The target is bacterial methylmalonyl-CoA epimerase: MIKRVDHLGVAVPDLDGAVEVWRDVLGLELEGYETVADQGVRVAKLKAGDDIIELLEPMSADSPIAKFLGKRGAGMHHLCLEVDDLESTLARFKERGLALIDEVPRIGAGGHRIAFVHPRSTGGVLVELSELAS

The starting binder was a nanobody, numbered sequentially along its chain: EVQLQASGGGFVQPGGSLRLSCAASGADDDDGRVGWFRQAPGKEREFVSAIYDFPIAVHYYADSVKGRFTISRDNSKNTVYLQMNSLRAEDTATYYCAWTEGFSPGKDWEYWGQGTQVTVSS

Backbone model:
């Protein structure tokens, strides 16, 4: 069962420039930076109250974020939803015919169990499912 | 129409390296995966590696090649590479690249390139 929105990922070509807008103009609180090596991205995490916005900068032209920027421009890359049981959620989604990028959980950034739903099934939004820590 | 061209095979000594290339045309990157398979004489074709790199990166490896082979993509050339390091005699096979469209539940790979021979021998 989906419990809440965990975070929103936003693809940007220049992380420092984007942080100036989101933190200094929009007023979000910068929590810190992170590198996600398997995706080739540098991440800035910003809080709006309890909610997280992740700004995603490609570290190289080979990053899927660089490809996203070239095809779609800067903008929303993915929505992450927290679930209580990832295996049962994926099984139900598969039974209902959703296009799953990950049919079984894998380990994502920070060691959380995750899986992605292809944007073809959700009207163009890449959905990440992240399991609650037990 | 999807067209695939595999290249880069050759003769190499054990412990050596080769890089295979799979040039794809007519494939929609947003909806598909590129994979590498191999077939030794008298054996069934087996999965080696696959890449899905939009909108996120997912790389797959058979256990027998994990840590030795690396799959990658050059977006500017629309080419998928398989870097094969620490080659062993049992890696000798004809290597094929393949493409499958979409994320349908089916497992069949739809389009296949011609094979490129990799021979690892002293």
């Amino acid at each position: 069962m989906i419990k809440r929105v965990d975070h929103l990922g936003v693809a940007v070509p220049d992380l420092d420039g984007a942080v100036e807008v989101w933190r200094d103009v929009l007023g979000l609180e910068l929590e810190g930076y992170e590198t996600v090596a398997d995706q080739g991205v540098r991440v800035a995490k910003l809080k709006a109250g309890d909610d997280i916005i992740e700004l995603l900068e490609p570290m190289s032209a080979d990053s899927p974020i660089a490809k996203f920027l070239g095809k779609r421009g800067a903008g929303m890359h993915h929505l992450c939803l927290e679930v209580d049981d990832l295996e049962s959620t994926l099984a139900r989604f598969k039974e209902r015919g959703l296009a799953l990028i990950d049919e079984v959980p894998r380990i994502g950034a920070g060691g959380h169990r995750i899986a992605f739903v292809h944007p073809r099934s959700t009207g163009g939004v890449l959905v990440e499912l992240s399991e609650l820590a037990s | 129409e999807v067209q695939l061209q595999a290249s880069g095979g050759g003769f190499v000594q054990p412990g050596g390296s080769l890089r295979l290339s799979c040039a794809a045309s007519g494939a929609d990157d947003d909806d598909g995966r590129v994979g590498w398979f191999r077939q030794a004489p008298g054996k069934e074709r087996e999965f080696v590696s696959a890449i899905y790199d939009f909108p996120i990166a997912v790389h797959y490896y058979a256990d027998s090649v994990k840590g030795r082979f690396t799959i990658s993509r050059d977006n500017s050339k629309n080419t998928v590479y398989l870097q094969m390091n620490s080659l062993r005699a049992e890696d000798t096979a004809t290597y094929y690249c393949a493409w499958t469209e979409g994320f349908s539940p089916g497992k069949d790979w739809e389009y296949w390139g011609q094979g490129t021979q990799v021979t690892v021998s002293s």

All structures and changes in binding described here were predicted by computation, and none was observed in an experiment.

The first trial made the swap Phe54→Tyr in the binder's CDR2, and it outperformed the starting design in silico. Both rings lay against the target's Lys67, Phe68 and Lys71, on a helix, so no new contact accounted for the gain. A hydroxyl may suit a ring flanked by lysines, which offer greasy stems but polar tips. This variant became the parent sequence, the best design so far and the base for further swaps.

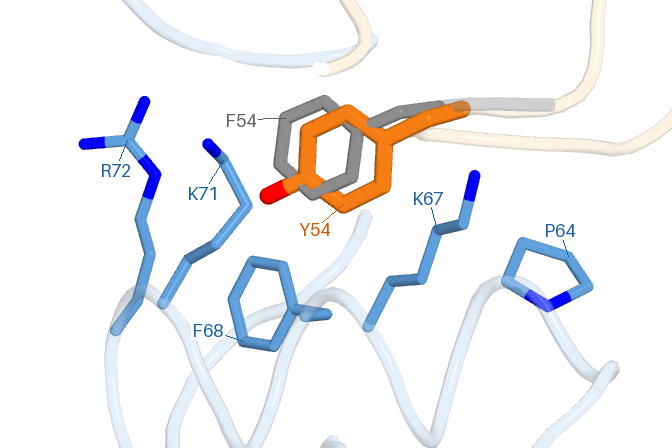
Phe54→Tyr beside the target's Lys67, Phe68 and Lys71, with the old side chain in gray, the new one in orange and target residues in blue. Here and below, any dashes link polar atoms that lie close in one sampled model; a bond that most other predictions lack is treated as absent in the text.

Gly106→Asp, in CDR3, performed on a par with the parent sequence in silico. Neither residue made lasting contact with the target, so the added charge probably had nothing to act on. Glycine was retained.

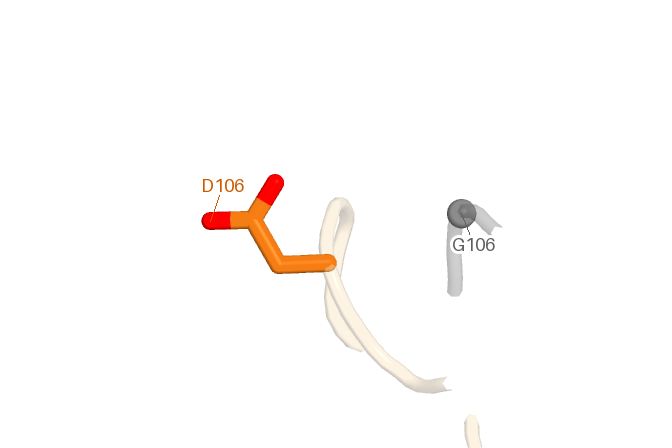
Gly106→Asp, with the old binder laid onto the new pose and no target residue near enough to be drawn.

With Tyr54→Trp, the design underperformed the parent sequence in silico by a wide margin. Tyrosine had rested on the target's Lys67, Phe68 and Lys71, but the tryptophan variant could not be placed reliably, leaving its contacts unknown. The larger, two-ring side chain may have been a poor fit for that surface.

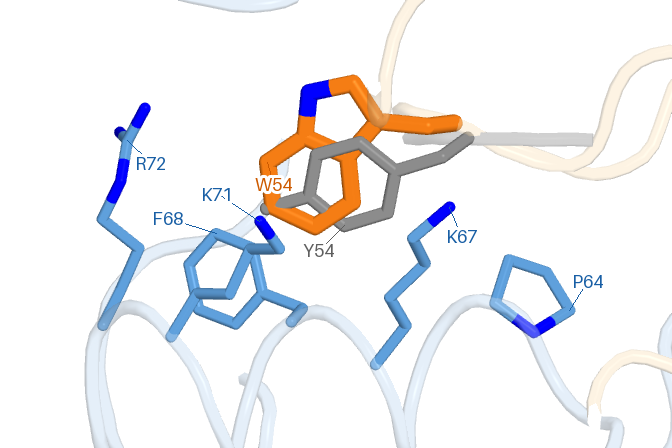
Tyr54→Trp near the target's Lys67, Phe68 and Lys71.

Tyr54→Asp also fell far short of the parent sequence in silico, and its binding geometry was again uncertain. An acid might seem a natural partner for the target's Lys67 and Lys71, but aspartate is short and has no ring to cover their stems or meet Phe68. Ring packing appeared to matter more here than opposite charge, and Tyr54 stayed.

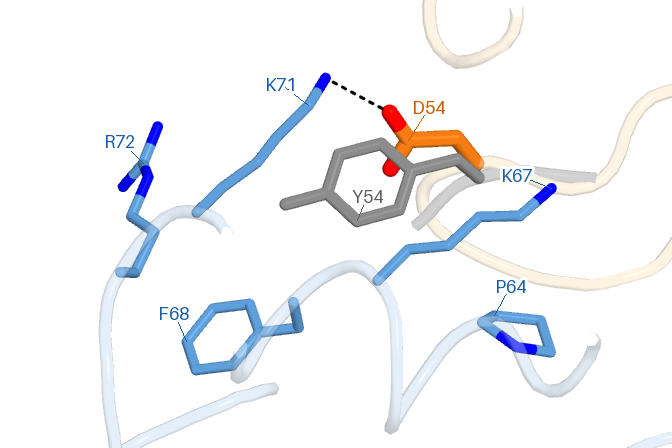
Tyr54→Asp near the target's Lys67, Phe68 and Lys71.

The next trial, Ile56→Gly in CDR2, underperformed severely in silico. Isoleucine had nestled against the target's Ile101, in a loop, and Phe116, on a strand, whereas the glycine variant yielded no trustworthy arrangement of the complex. Removing the side chain probably left this hydrophobic patch uncovered and may also have loosened CDR2. The swap was dropped.

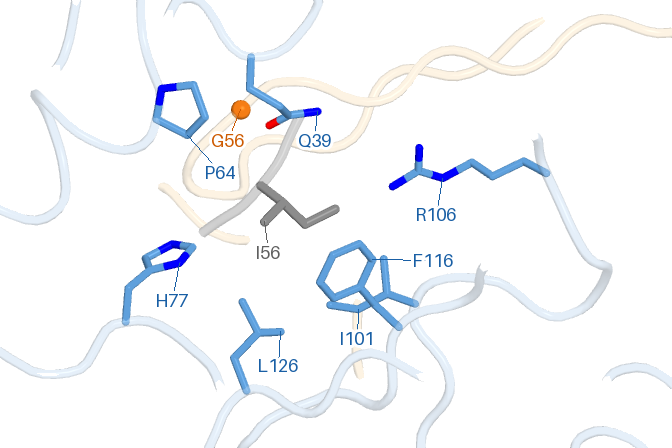
Ile56→Gly, with the variant laid onto the earlier design's pose, near the target's Ile101 and Phe116.

Tyr52→Leu, also in CDR2, strongly outperformed the parent sequence in silico. Tyrosine had touched the target's Ile101 and hydrogen-bonded to His118. Leucine kept only the Ile101 contact, and the binder's Asp31 lost its own hydrogen bond to His118. Meanwhile, the binder's Pro55 gained contact with the target's Ile101, and Pro105 with the target's Gly97. A smaller aliphatic side chain may have let the loop settle more closely around Ile101, which would have been worth more than the lost bonds. Leu52 was carried forward.

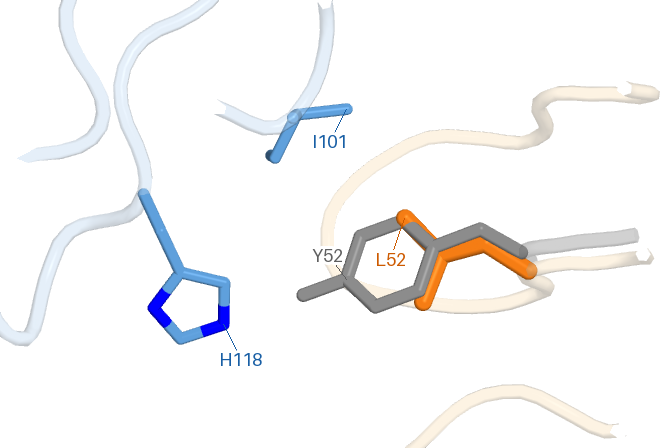
Tyr52→Leu beside the target's Ile101 and His118.

In CDR3, Phe103→Leu underperformed the new parent sequence in silico. The phenylalanine had spanned the target's Ala99, Ile101 and His118, while leucine reached Ala99 and His118 but missed Ile101. The binder's Pro105 also left the target's Gly97, although framework Asn75 gained a hydrogen bond to the target's Lys67. Hydrophobicity alone was apparently insufficient without the breadth of a ring, and Phe103 was kept.

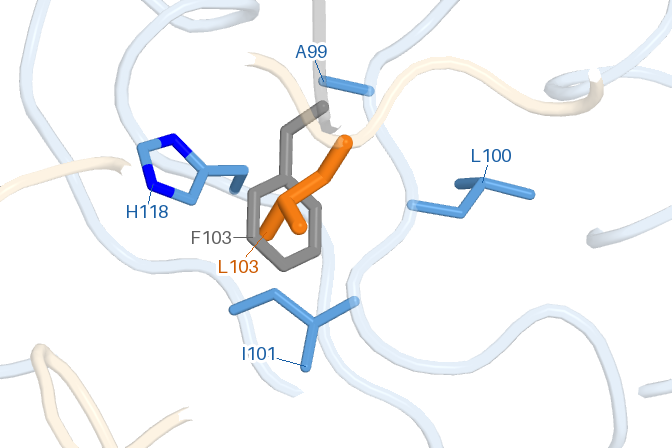
Phe103→Leu against the target's Ala99, Leu100, Ile101 and His118.

Ile56→Val roughly matched the parent sequence in silico. Valine preserved the contacts with the target's Ile101 and Phe116, and the binder's Pro105 picked up one with the target's Lys94. Set against the glycine result, this suggested that a branched hydrophobic side chain was the main requirement and that one carbon could be spared. With no clear gain, isoleucine remained.

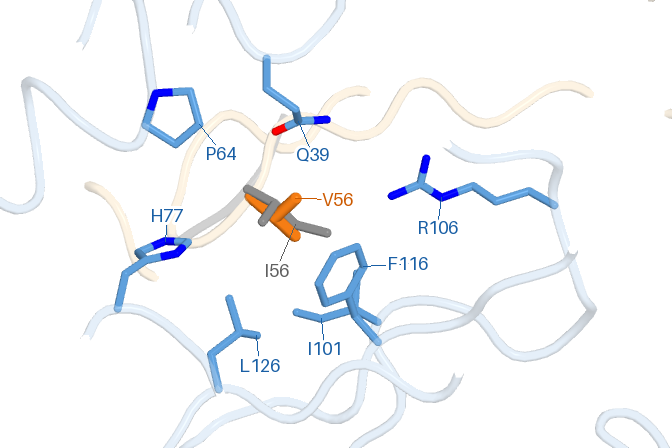
Ile56→Val beside the target's Ile101 and Phe116.

When Phe103→Arg was tried, the variant underperformed in silico. The ring's contacts with the target's Ala99, Ile101 and His118 disappeared, and the arginine lay against the target's Arg120, bringing like charges together. The binder's Arg33 gained a hydrogen bond to the backbone of the target's Ile101, while Pro105 lost the target's Gly97. Trading nonpolar packing for possible repulsion was a plausible cause, and the swap was not adopted.

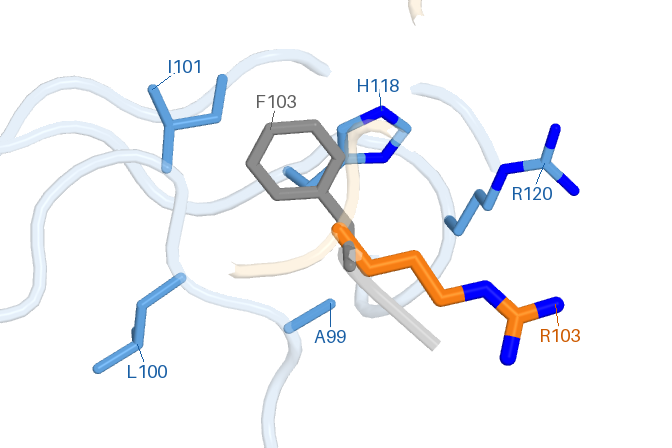
Phe103→Arg near the target's Ala99, Ile101, His118 and Arg120.

Tyr54→Trp was then tested on the parent sequence containing Leu52, and it heavily underperformed in silico. This time the contacts could be read: tryptophan touched the target's Lys67, Phe68 and Lys71, as tyrosine had, and reached Arg72 as well. They did not explain the loss, though the bulkier ring may have sat awkwardly. Touching more of the target did not ensure better predicted binding, and Tyr54 again stayed.

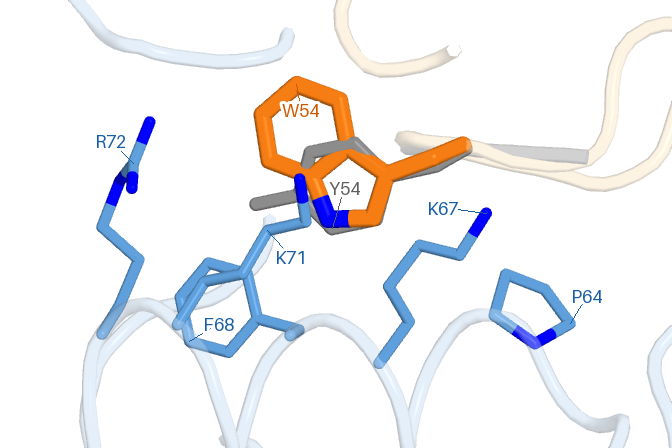
Tyr54→Trp beside the target's Lys67, Phe68, Lys71 and Arg72.

The combination Leu52→Tyr/Ile56→Val/Phe103→Ser, spanning CDR2 and CDR3, underperformed the parent sequence in silico. Tyr52 still touched the target's Ile101, but the binder's Pro55 and residues 56 and 103 all lost it, with Val56 holding only Phe116. Ser103 also gave up the target's Ala99, kept His118 and hydrogen-bonded to Arg120. New hydrogen bonds from the binder's Asp31 to His118 and from Arg33 to the Ile101 backbone evidently did not compensate. Thinner packing around Ile101 was a reasonable explanation, but no single swap could be blamed, and none was kept.

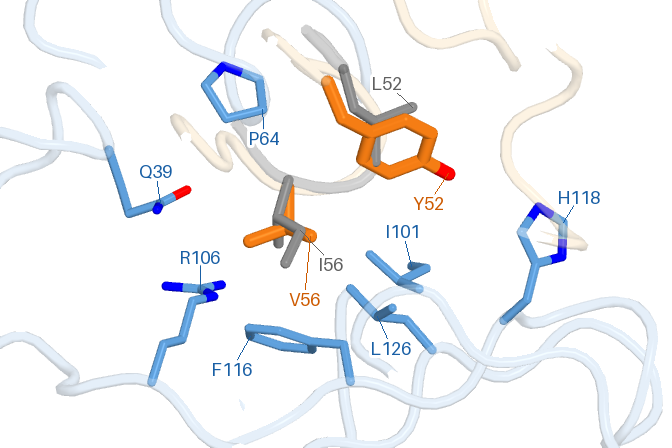
Ile56→Val/Leu52→Tyr near the target's Ile101, Phe116 and His118.

Asp53→Phe/Ala57→Leu/Glu101→Arg, with two swaps in CDR2 and one in CDR3, outperformed the parent sequence in silico. Asp53 had only grazed the target's Pro64 and Lys67, whereas phenylalanine covered both, along with Asp62 and Ser63 in the loop leading into that helix. Leu57 kept alanine's contact with the target's Pro64 and its backbone hydrogen bond to Gln39. The binder's Glu101 had scarcely met the target's Arg120, while Arg101 formed a backbone hydrogen bond with it despite their like charges.

Elsewhere, the binder's Asp29 gained a salt bridge to the target's Lys67, Asp31 gained a backbone hydrogen bond to Arg120, and Pro105 shifted from the target's Gly97 to Lys94. The broader packing at position 53 may have helped, but the swaps were not tested separately. All three entered the parent sequence.

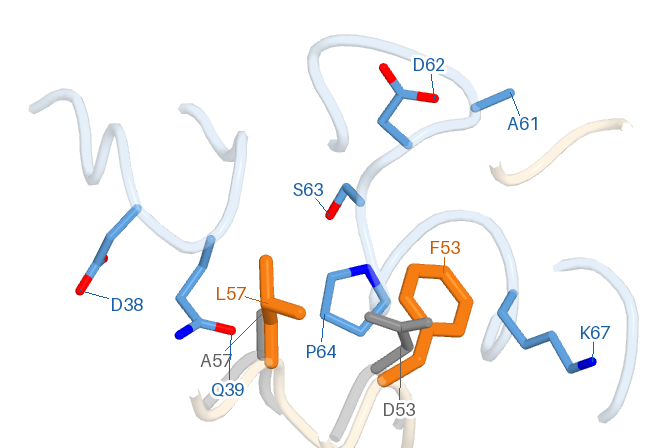
Asp53→Phe/Ala57→Leu near the target's Gln39, Asp62, Ser63, Pro64 and Lys67.

On this background, Phe103→Leu once more underperformed in silico. Phenylalanine now touched the target's Ala99, Leu100, Ile101, His118 and Arg120, and leucine kept all but Arg120. The binder's Phe53 also lost the target's Ser63. The missing contacts differed from those in the earlier leucine trial, but both results fitted the idea that a flat ring covered this patch more fully. Phe103 remained.

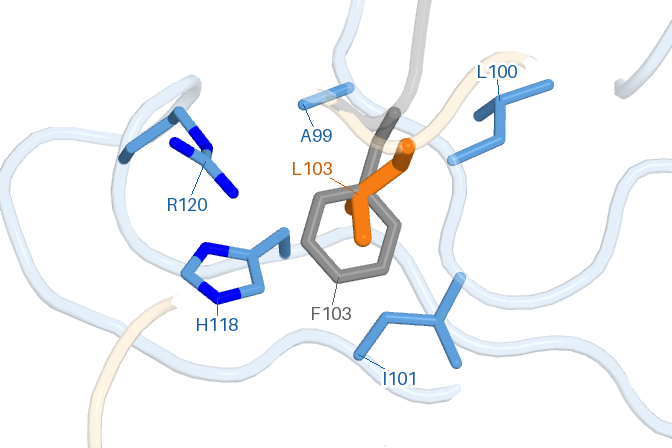
Phe103→Leu against the target's Ala99, Leu100, Ile101, His118 and Arg120.

A trial of Arg33→Leu, in CDR1, underperformed the parent sequence in silico. Neither side chain held a steady contact with the target, yet the binder's Asp29 and Asp30 lost their salt bridges to the target's Lys67 and Lys71. In the framework, Asn75 gained hydrogen bonds with the target's Ala61 and Asp62, and Asp74 came near the like-charged Asp62. Arginine may have helped position the acidic CDR1 loop, an indirect role, and it was retained.

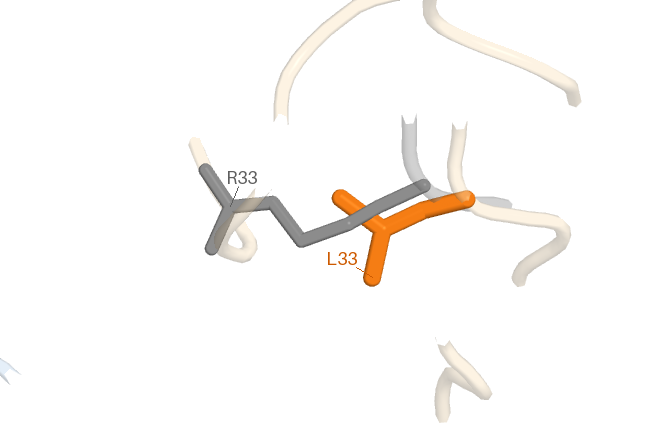
Arg33→Leu, with no target residue close enough to be drawn.

Leu57→Val/Arg101→Ser/Phe103→Leu, across CDR2 and CDR3, likewise underperformed in silico. Val57 preserved the contacts with the target's Gln39 and Pro64, but Ser101 lost the backbone hydrogen bond to Arg120, and Leu103 kept only Ala99 from the ring's broad footprint. Phe103→Leu had already been unfavorable alone on this parent sequence, so it may have accounted for the decline, leaving the effects of the other two unresolved. The set was discarded.

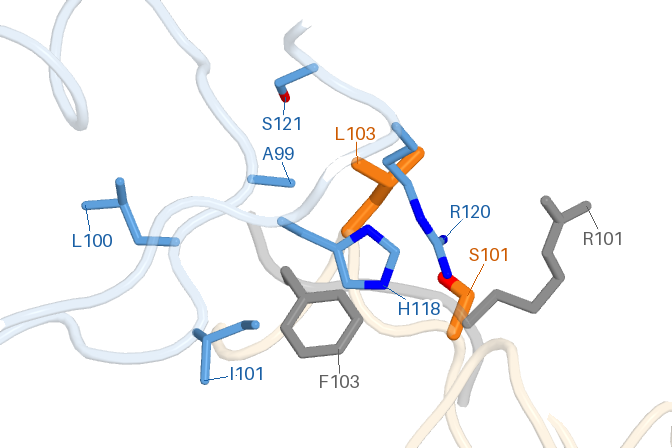
Phe103→Leu/Arg101→Ser near the target's Ala99, Ile101, His118 and Arg120.

Ser104→Lys, in CDR3, came out about level with the parent sequence in silico. Serine had brushed the target's Glu103, and lysine merely skimmed Gly97 without forming a salt bridge. The position seemed too peripheral for its charge to count, and serine stayed.

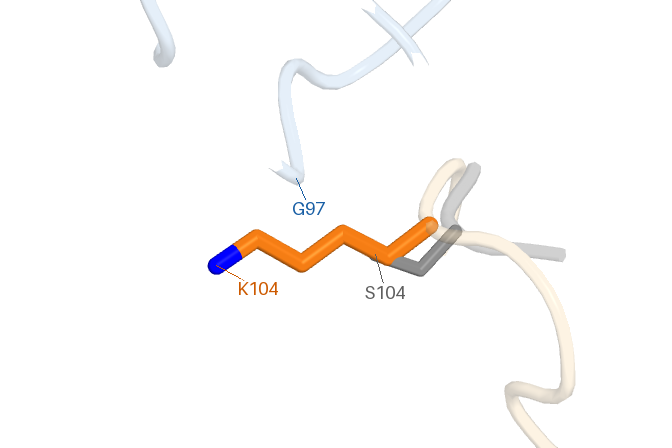
Ser104→Lys near the target's Gly97.

The best design overall carried Tyr52→Leu/Asp53→Phe/Phe54→Tyr/Ala57→Leu/Glu101→Arg. It far outperformed the starting nanobody in silico, and its interface was predicted with confidence.

Its sequence was: EVQLQASGGGFVQPGGSLRLSCAASGADDDDGRVGWFRQAPGKEREFVSAILFYPILVHYYADSVKGRFTISRDNSKNTVYLQMNSLRAEDTATYYCAWTRGFSPGKDWEYWGQGTQVTVSS

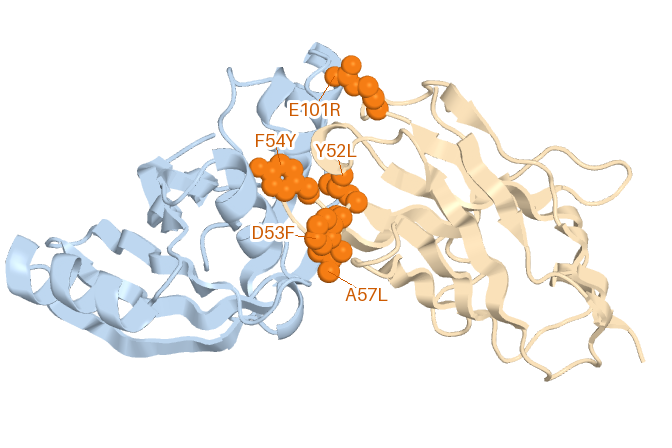
The whole final complex, with the target in pale blue, the binder in pale orange and the side chains that differ from the start as orange spheres.

The predictions favored a binder that surrounded the target's Ile101 with nonpolar side chains. That meant leucine rather than tyrosine at binder position 52, isoleucine or valine at 56 to reach the target's Phe116 too, and phenylalanine at 103 to extend from Ala99 to His118 and Arg120. The binder's Pro55 and Val58 also lined this patch but were never varied. On the target's helix bearing Lys67, Phe68 and Lys71, the preferred residue at 54 was tyrosine, ahead of phenylalanine. Phe53, Leu57 and Arg101 were supported only as a group. At the rim, the binder's Asp29 and Asp30 paired with the target's lysines, and Arg33 was worth keeping even without direct contact.

The computed results argued against tryptophan or aspartate at 54, glycine at 56, leucine or arginine at 103, and leucine at 33, while charges added at 104 and 106 made little difference. In general, they favored well-fitted packing over extra hydrogen bonds or sheer bulk.